A binder for the lipoyl-binding domain-containing protein of Paenibacillus faces a site of mixed chemistry. Glutamates lie among serines, a histidine, an arginine and hydrophobic side chains, so charged, polar and nonpolar surfaces must be matched within one small footprint.

Target sequence: MFIKYEVISPFRGMVESVLSQESSYVYEGESLFVIRTAERLVHISAEYNGVVTGLHVQPGDEIMPGMILAHMGESMHTILMGSD

Starting nanobody: QVQLQESGGGLVQPGGSLRLSCAASGLTRSYYYTGWFRQAPGKEREFVAMIDRNGRTTDYADSVKGRFTISRDNGKNTVYLQMDSLKPEDTAVYYCAAGKGVYYDKEDVNDYASWGQGTQVTVSS

Computed backbone of the complex, before any changes:
Amino acid sequence: MFIKYEVISPFRGMVESVLSQESSYVYEGESLFVIRTAERLVHISAEYNGVVTGLHVQPGDEIMPGMILAHMGESMHTILMGSD
Amino acid sequence: QVQLQESGGGLVQPGGSLRLSCAASGLTRSYYYTGWFRQAPGKEREFVAMIDRNGRTTDYADSVKGRFTISRDNGKNTVYLQMDSLKPEDTAVYYCAAGKGVYYDKEDVNDYASWGQGTQVTVSS
């Protein structure tokens, strides 16, 4: 499946952490950002597998509801993982 | 149907170590994070540690940082909590919990959709 989407914060706050890098492949459910709101740290996760095609914030940036944090694309790549 | 089962609790002396396991079954794709919480008698359940689905993100309560390590086994749907340098104030029932969705507060019990039955950890000389 080919997916392009924007990662948007629904929260007002400050970026505590950016947990991915531009051009990196991320998996569904992986944490991408941690946002510090008034009293809580809220994680924003990847909704689909894909490549981070753009990062628009860095730690310490103030953010507002509706702000685009990242662009994502090309989610059809599957990495086979050896594990037990 | 989601089931979480904790194991590995017990009685240990101060300064000792324990390793807790949380075996999960039935998790759907929307379960993105797993946490450990603990509850001492007369207290509210409190956050201890979390790990995301692929193991890249971990976080800890300040009271356990540097002493506890959360990890997961990619192939076994099992999350571990290694507890070192245990103190009497770590005495509690420890619960494994799994949470759903794209947005979550790792410390909020209400963001966790499924819970285990708990395992007792007692730190006493």

Numbering runs sequentially along each chain, not by an antibody scheme. All structures and binding outcomes here are computed; none is measured.

Initially, the nanobody's CDR1 and CDR2 loops mainly face target Glu28 to Ser31, while CDR3 meets target Pro10, Phe11 and the stretch from Arg40 to Glu47. Every replacement is made in the nanobody, and each step is compared with the working design, the best so far.

## Step 1: position 106

With p.Lys106Glu in CDR3, predicted binding is improved. Lysine only packs against target His43, whereas glutamate also hydrogen-bonds to it, plausibly because a carboxylate is a good acceptor for the imidazole NH. Binder Val102 gains a hydrogen bond to target Ser45, although Tyr104 loses its side-chain bonds to target Ser31 and His43. Glu106 enters the working design.

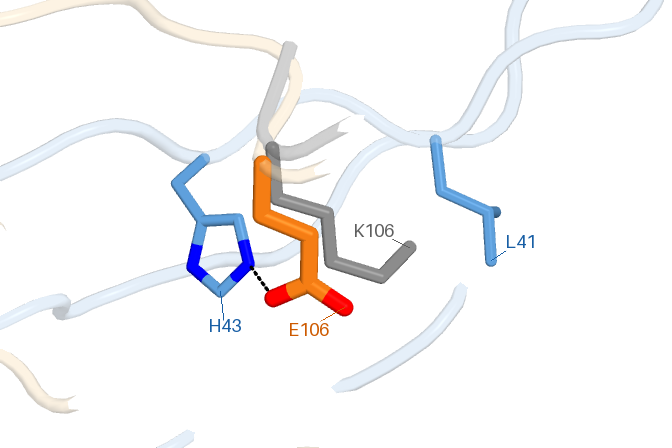
Position 106 in p.Lys106Glu, with the old side chain gray, the new one orange, and target Leu41 and His43 blue. The close-ups each come from a single predicted structure, whose polar contacts are dashed; the text counts only contacts that most of the models share.

## Step 2: positions 57 and 103

The pair p.Thr57Val/p.Tyr103Trp ranks far lower. In CDR2, threonine rests against target Ser31, which valine only grazes. In CDR3, tryptophan keeps tyrosine's packing on target Pro10, Phe11 and Ile44. Binder Arg29 loses its salt bridge to target Glu28, among other shifts, but neither replacement can be blamed individually.

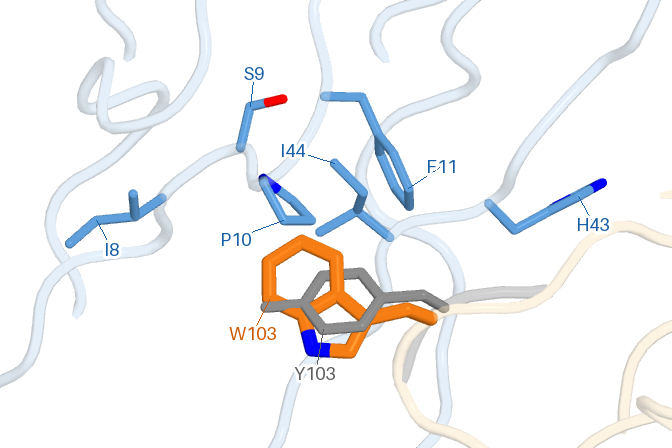
p.Tyr103Trp beside target Pro10, Phe11 and Ile44.

## Step 3: position 102

p.Val102Thr is predicted to be neutral. Threonine preserves valine's backbone pairing with target Ser45 and its packing on Ser45 and Glu47, and adds a hydrogen bond to Glu47. That bond may merely repay the cost of taking the polar groups out of water. Valine stays.

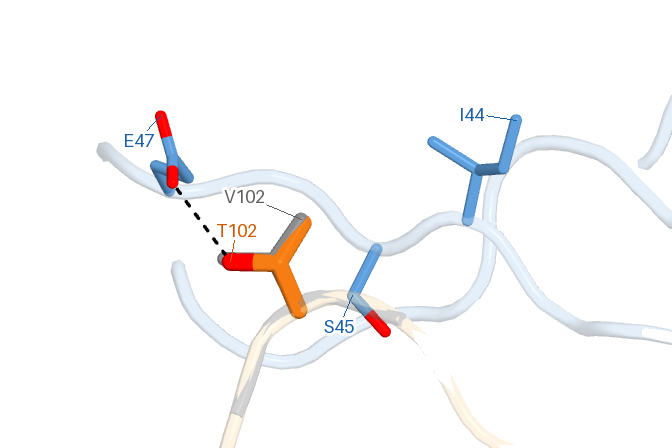
p.Val102Thr with target Ile44, Ser45 and Glu47.

## Step 4: positions 29 and 103

Combining p.Arg29Phe/p.Tyr103Trp is expected to hurt greatly, and no reliable complex is modelled. Phenylalanine cannot form the CDR1 arginine's salt bridge to target Glu28. Trp103 appears in both this pair and that of step 2, making it suspect, but it is not tested alone.

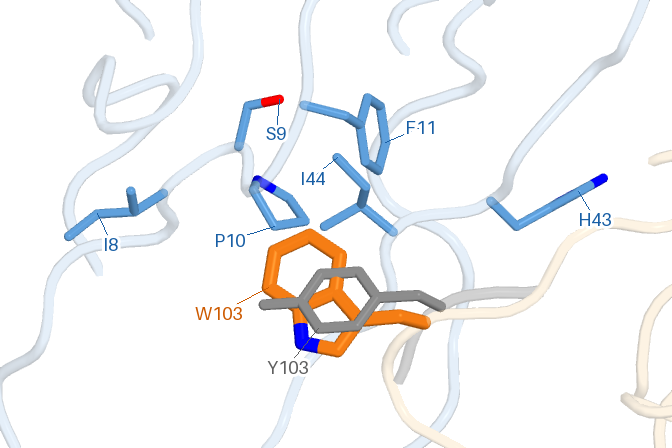
p.Tyr103Trp, with target Pro10, Phe11, His43 and Ile44 nearby.

## Step 5: positions 57 and 102

After p.Thr57His/p.Val102Gln, predicted binding is essentially unchanged. Histidine extends threonine's packing from target Ser31 to Leu19 and His43, while glutamine retains valine's backbone pairing and packing partners. Binder Asn54 loses its contact with target Glu30, so gains and losses may cancel. The pair is not adopted.

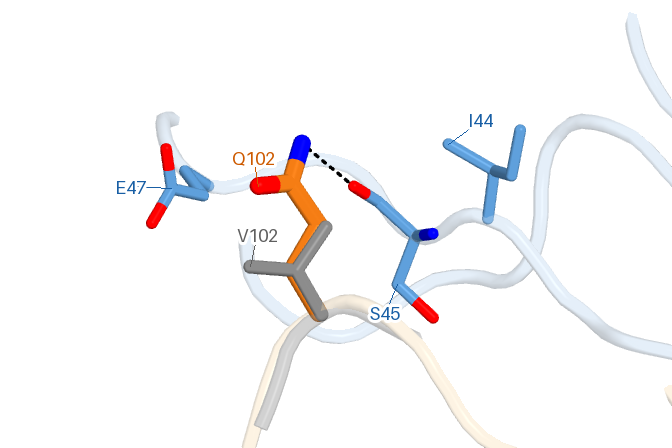
p.Val102Gln next to target Ile44, Ser45 and Glu47.

## Step 6: position 101

The CDR3 replacement p.Gly101Ile ranks much lower. Both residues make only glancing contact with target Ser45, so direct interactions explain little, though binder Arg29 loses its salt bridge. Glycine may permit a loop conformation that a side chain disfavors.

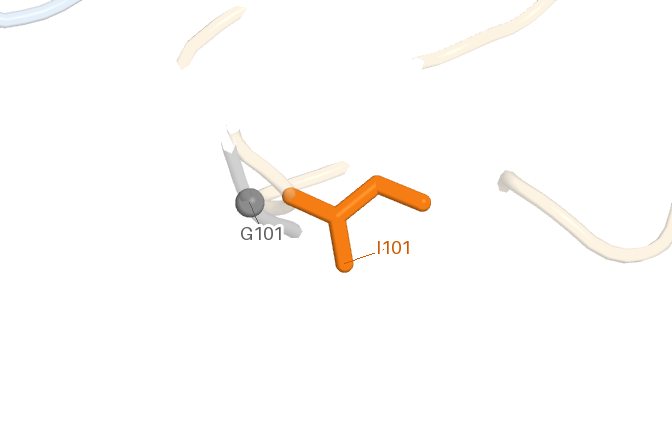
p.Gly101Ile, with no target residue close enough to be drawn.

## Step 7: position 57

On its own, p.Thr57Leu reduces predicted binding. Leucine trades threonine's contact with target Ser31 for packing on Leu19 and His43. Binder Asp52 also loses its hydrogen bond to the Ser31 backbone, and Tyr32 its packing on target Ser45. In this background, the new nonpolar contact apparently fails to offset those losses.

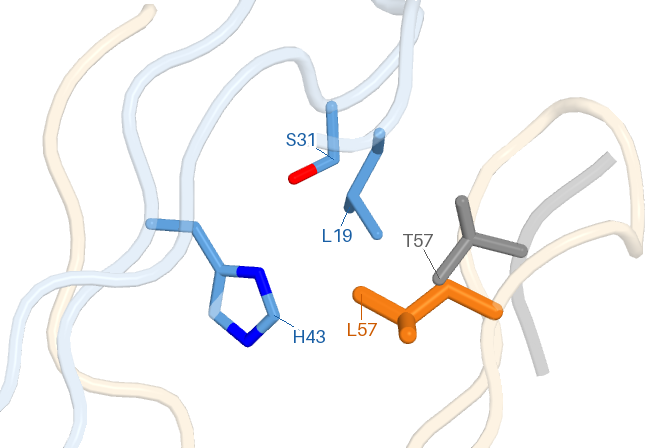
p.Thr57Leu among target Leu19, Ser31 and His43.

## Step 8: positions 50 and 105

p.Met50His/p.Asp105Glu is predicted to be deleterious. In CDR2, histidine packs on target His43, which methionine hardly reaches. In CDR3, glutamate keeps aspartate's salt bridge to target Arg40 and also touches Val42. However, binder Arg29 and Tyr32 lose their hold on target Glu28, suggesting that local gains cost the fit of CDR1.

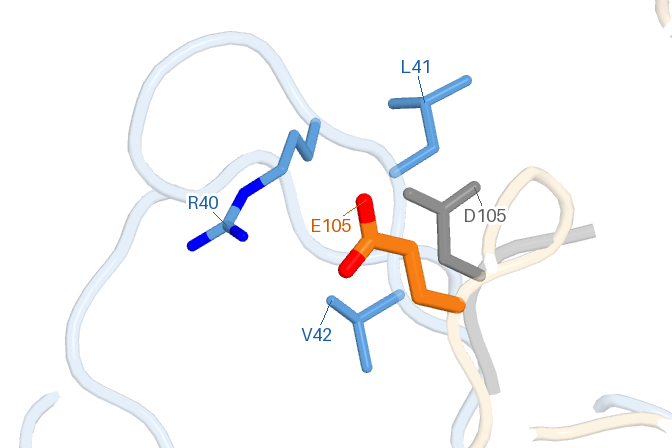
p.Asp105Glu with target Arg40, Leu41 and Val42.

## Step 9: position 108

With p.Asp108Val in CDR3, predicted binding is sharply reduced. Aspartate forms a salt bridge with target Arg40, whereas uncharged valine scarcely contacts it. Losing this charge pair is the likeliest cause, even though binder Asp105 remains to face the same arginine.

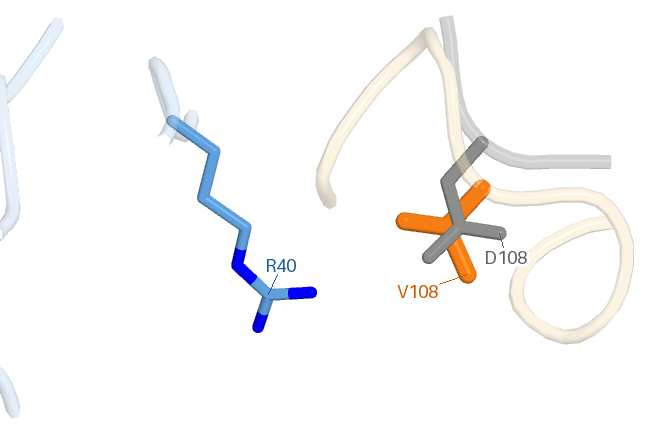
p.Asp108Val opposite target Arg40.

## Step 10: positions 29 and 105

The combination p.Arg29Lys/p.Asp105Asn ranks lower. Lysine keeps arginine's charge but not its salt bridge to target Glu28. Asparagine still packs on target Arg40 but lacks aspartate's charge for pairing with it. Either loss could account for the result.

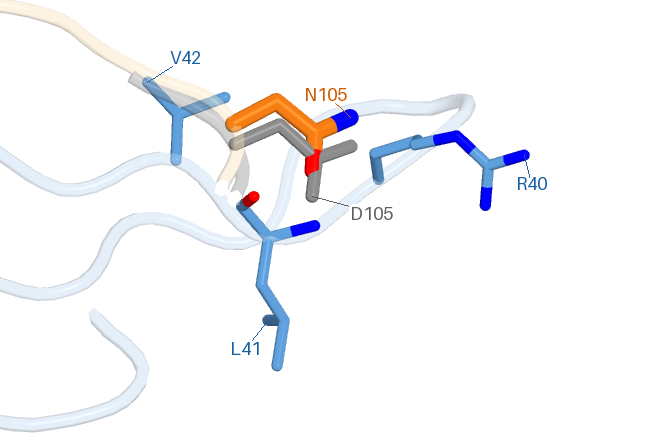
p.Asp105Asn alongside target Arg40, Leu41 and Val42.

## Step 11: position 104

p.Tyr104Val is predicted to be strongly deleterious, leaving no credible binding pose. This CDR3 tyrosine packs on target His43 and pairs with it backbone to backbone. Valine has the same backbone groups, so the missing aromatic surface is the probable cause.

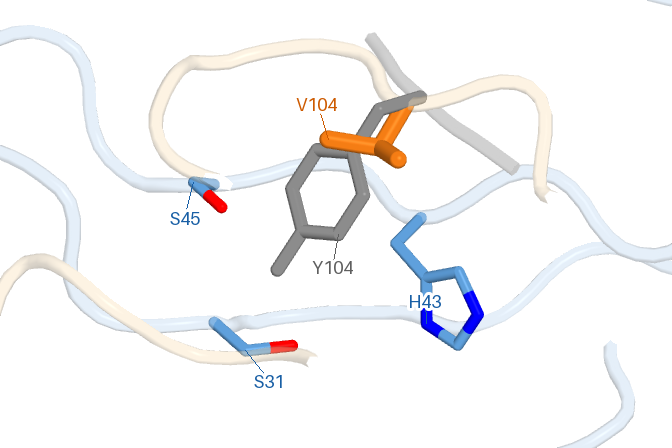
p.Tyr104Val near target Ser31, His43 and Ser45.

## Step 12: positions 53 and 106

For p.Arg53Ser/p.Glu106Tyr, the design ranks far lower and its placement on the target becomes uncertain. Serine cannot supply the CDR2 arginine's salt bridge to target Glu28, and tyrosine removes the carboxylate that bonds to target His43. Their contributions cannot be separated.

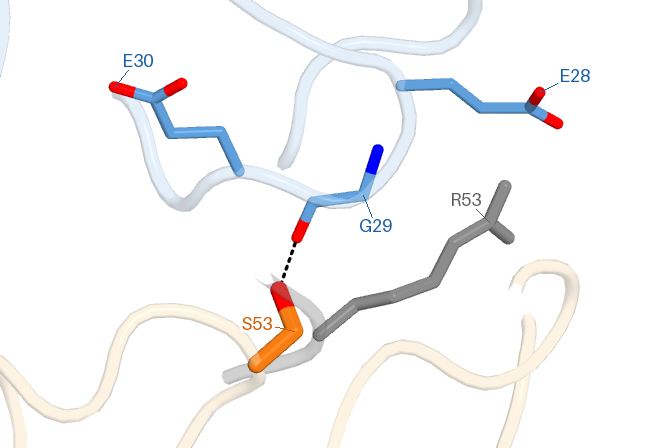
p.Arg53Ser facing target Glu28, Gly29 and Glu30.

## Step 13: position 101

p.Gly101Tyr is expected to hurt. Like glycine, tyrosine only brushes target Ser45, and the salt bridge from binder Arg29 again disappears. The penalty is smaller than with isoleucine, which points to backbone preferences more than bulk.

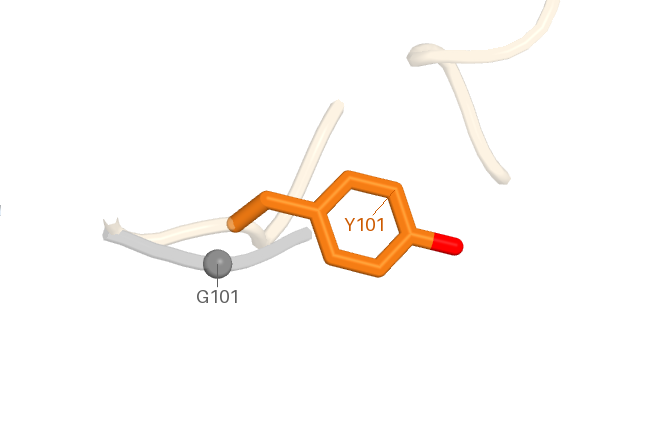
p.Gly101Tyr, with no target residue within drawing range.

## Step 14: position 32

Introducing p.Tyr32Arg in CDR1 reduces predicted binding. Tyrosine hydrogen-bonds to target Glu28 and packs on Glu28, Gly29 and Ser45. Arginine instead forms a salt bridge to Glu28 and hydrogen bonds to target Ser45 and the Ala46 backbone, but packs only on Gly29, while binder Arg29 loses its own bridge. The ring's fit seems worth more than these polar links.

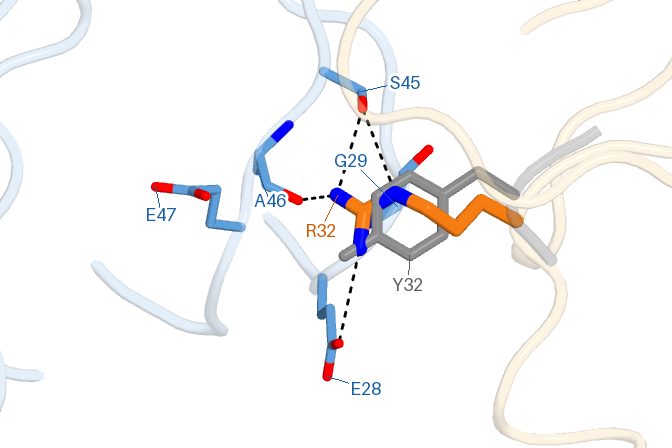
p.Tyr32Arg with target Glu28, Gly29, Ser45 and Ala46.

## Step 15: positions 57 and 104

p.Thr57Leu/p.Tyr104Trp is predicted to be beneficial. Leucine packs on target Leu19 in place of threonine's contact with Ser31. Tryptophan keeps tyrosine's backbone pairing and packing with target His43 and adds a hydrogen bond to target Ser45, presumably through its indole NH. Because Leu57 alone ranks lower in step 7, the gain appears to depend on Trp104, alone or in cooperation with leucine. It comes despite losing the binder's Arg29 salt bridge and Asp52 hydrogen bond. Both replacements are carried forward.

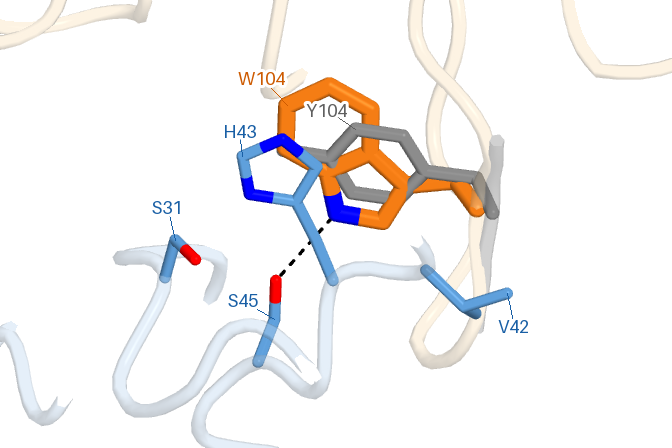
p.Tyr104Trp beside target Ser31, Val42, His43 and Ser45.

## Step 16: position 103

With p.Tyr103Gly, predicted binding is greatly reduced, and no dependable pose emerges. Tyrosine covers the hydrophobic patch of target Pro10, Phe11 and Ile44. Glycine has no side chain to bury there and may also loosen the loop.

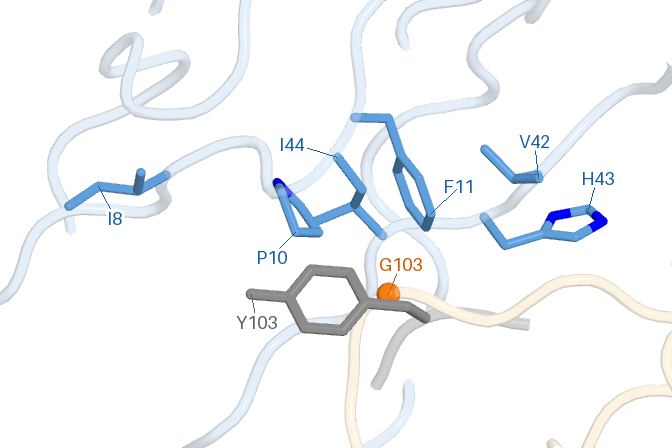
p.Tyr103Gly at target Pro10, Phe11 and Ile44.

## Step 17: position 111

The CDR3 replacement p.Asp111Gln ranks much lower, with no well-defined complex. Aspartate makes only marginal contact with target Arg40, so the contacts do not explain so large an effect. Its charge may attract the arginine from a distance or help shape CDR3.

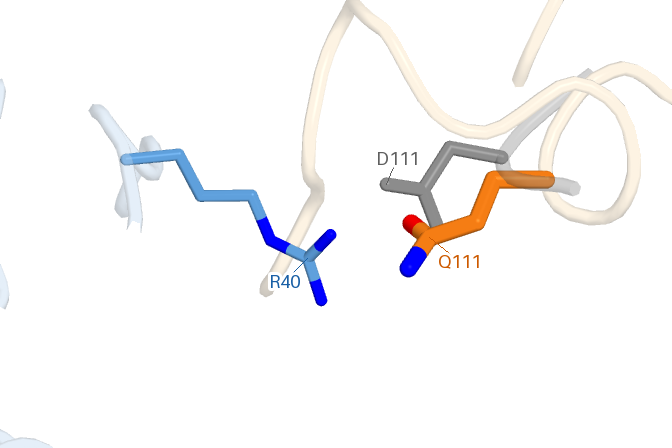
p.Asp111Gln and target Arg40.

## Step 18: position 57

p.Leu57Gln is expected to hurt substantially. Glutamine packs on target His43 and gives up leucine's contact with target Leu19. With Trp104 present, that hydrophobic pairing appears valuable, although step 7 shows that leucine is not favored in every background.

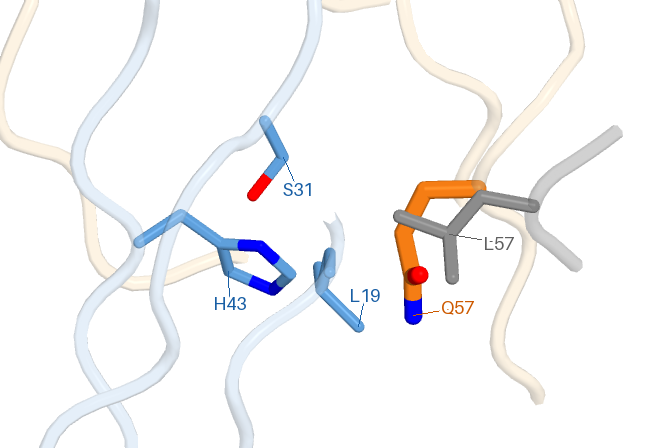
p.Leu57Gln with target Leu19, Ser31 and His43.

## Step 19: position 102

Following p.Val102Ile, the design ranks higher. Valine now packs only on target Glu47; isoleucine also packs on target Ser45 and preserves the backbone pairing with it. The extra carbon plausibly fills space while retaining the β-branching that suits an extended strand. Ile102 is kept.

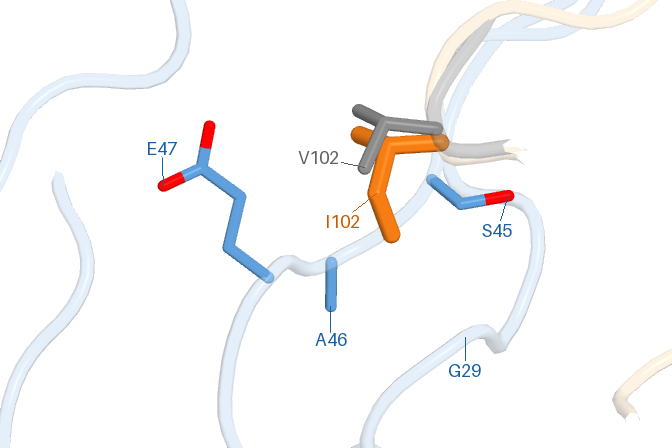
p.Val102Ile against target Gly29, Ser45, Ala46 and Glu47.

## What the predictions favor

The best design overall carries p.Thr57Leu/p.Val102Ile/p.Tyr104Trp/p.Lys106Glu. It ranks far above the start, and its interface is predicted with confidence.

Final nanobody: QVQLQESGGGLVQPGGSLRLSCAASGLTRSYYYTGWFRQAPGKEREFVAMIDRNGRLTDYADSVKGRFTISRDNGKNTVYLQMDSLKPEDTAVYYCAAGKGIYWDEEDVNDYASWGQGTQVTVSS

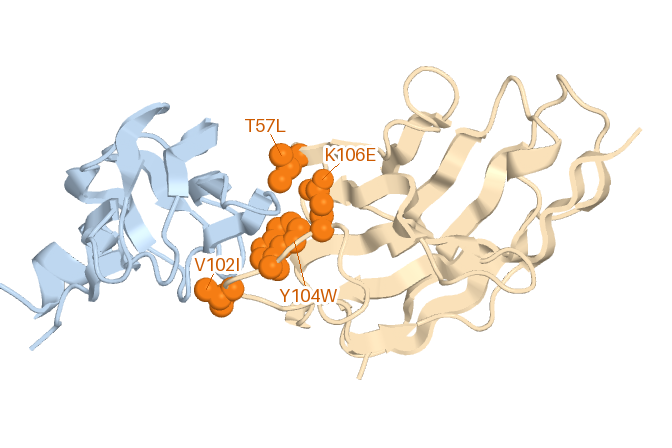
The final complex, with the target pale blue, the binder pale orange and the side chains that differ from the start as orange spheres.

The predictions favor a CDR3 that pairs its backbone with target His43 and Ser45 and surrounds that pairing with well-fitted side chains. Binder position 102 does best with isoleucine, position 103 with tyrosine over the target's hydrophobic patch, and position 104 with a large aromatic residue, preferably tryptophan, which also bonds to target Ser45. Acidic residues suit the rest of the loop: Glu106 toward target His43, Asp105 and Asp108 toward target Arg40, and Asp111 nearby.

On the other flank, binder Tyr32 and Arg53 engage target Glu28, and Arg56 pairs with target Glu30. Binder Leu57 against target Leu19 is favored in the company of Trp104. The salt bridge from binder Arg29 is absent from the final model and appears dispensable.

The predictions argue against shrinking the aromatics at binder positions 103 and 104, removing the CDR3 acids, replacing Gly101, or putting glutamine at position 57. Extra polar contacts alone are not expected to help when they come at the expense of packing or loop shape.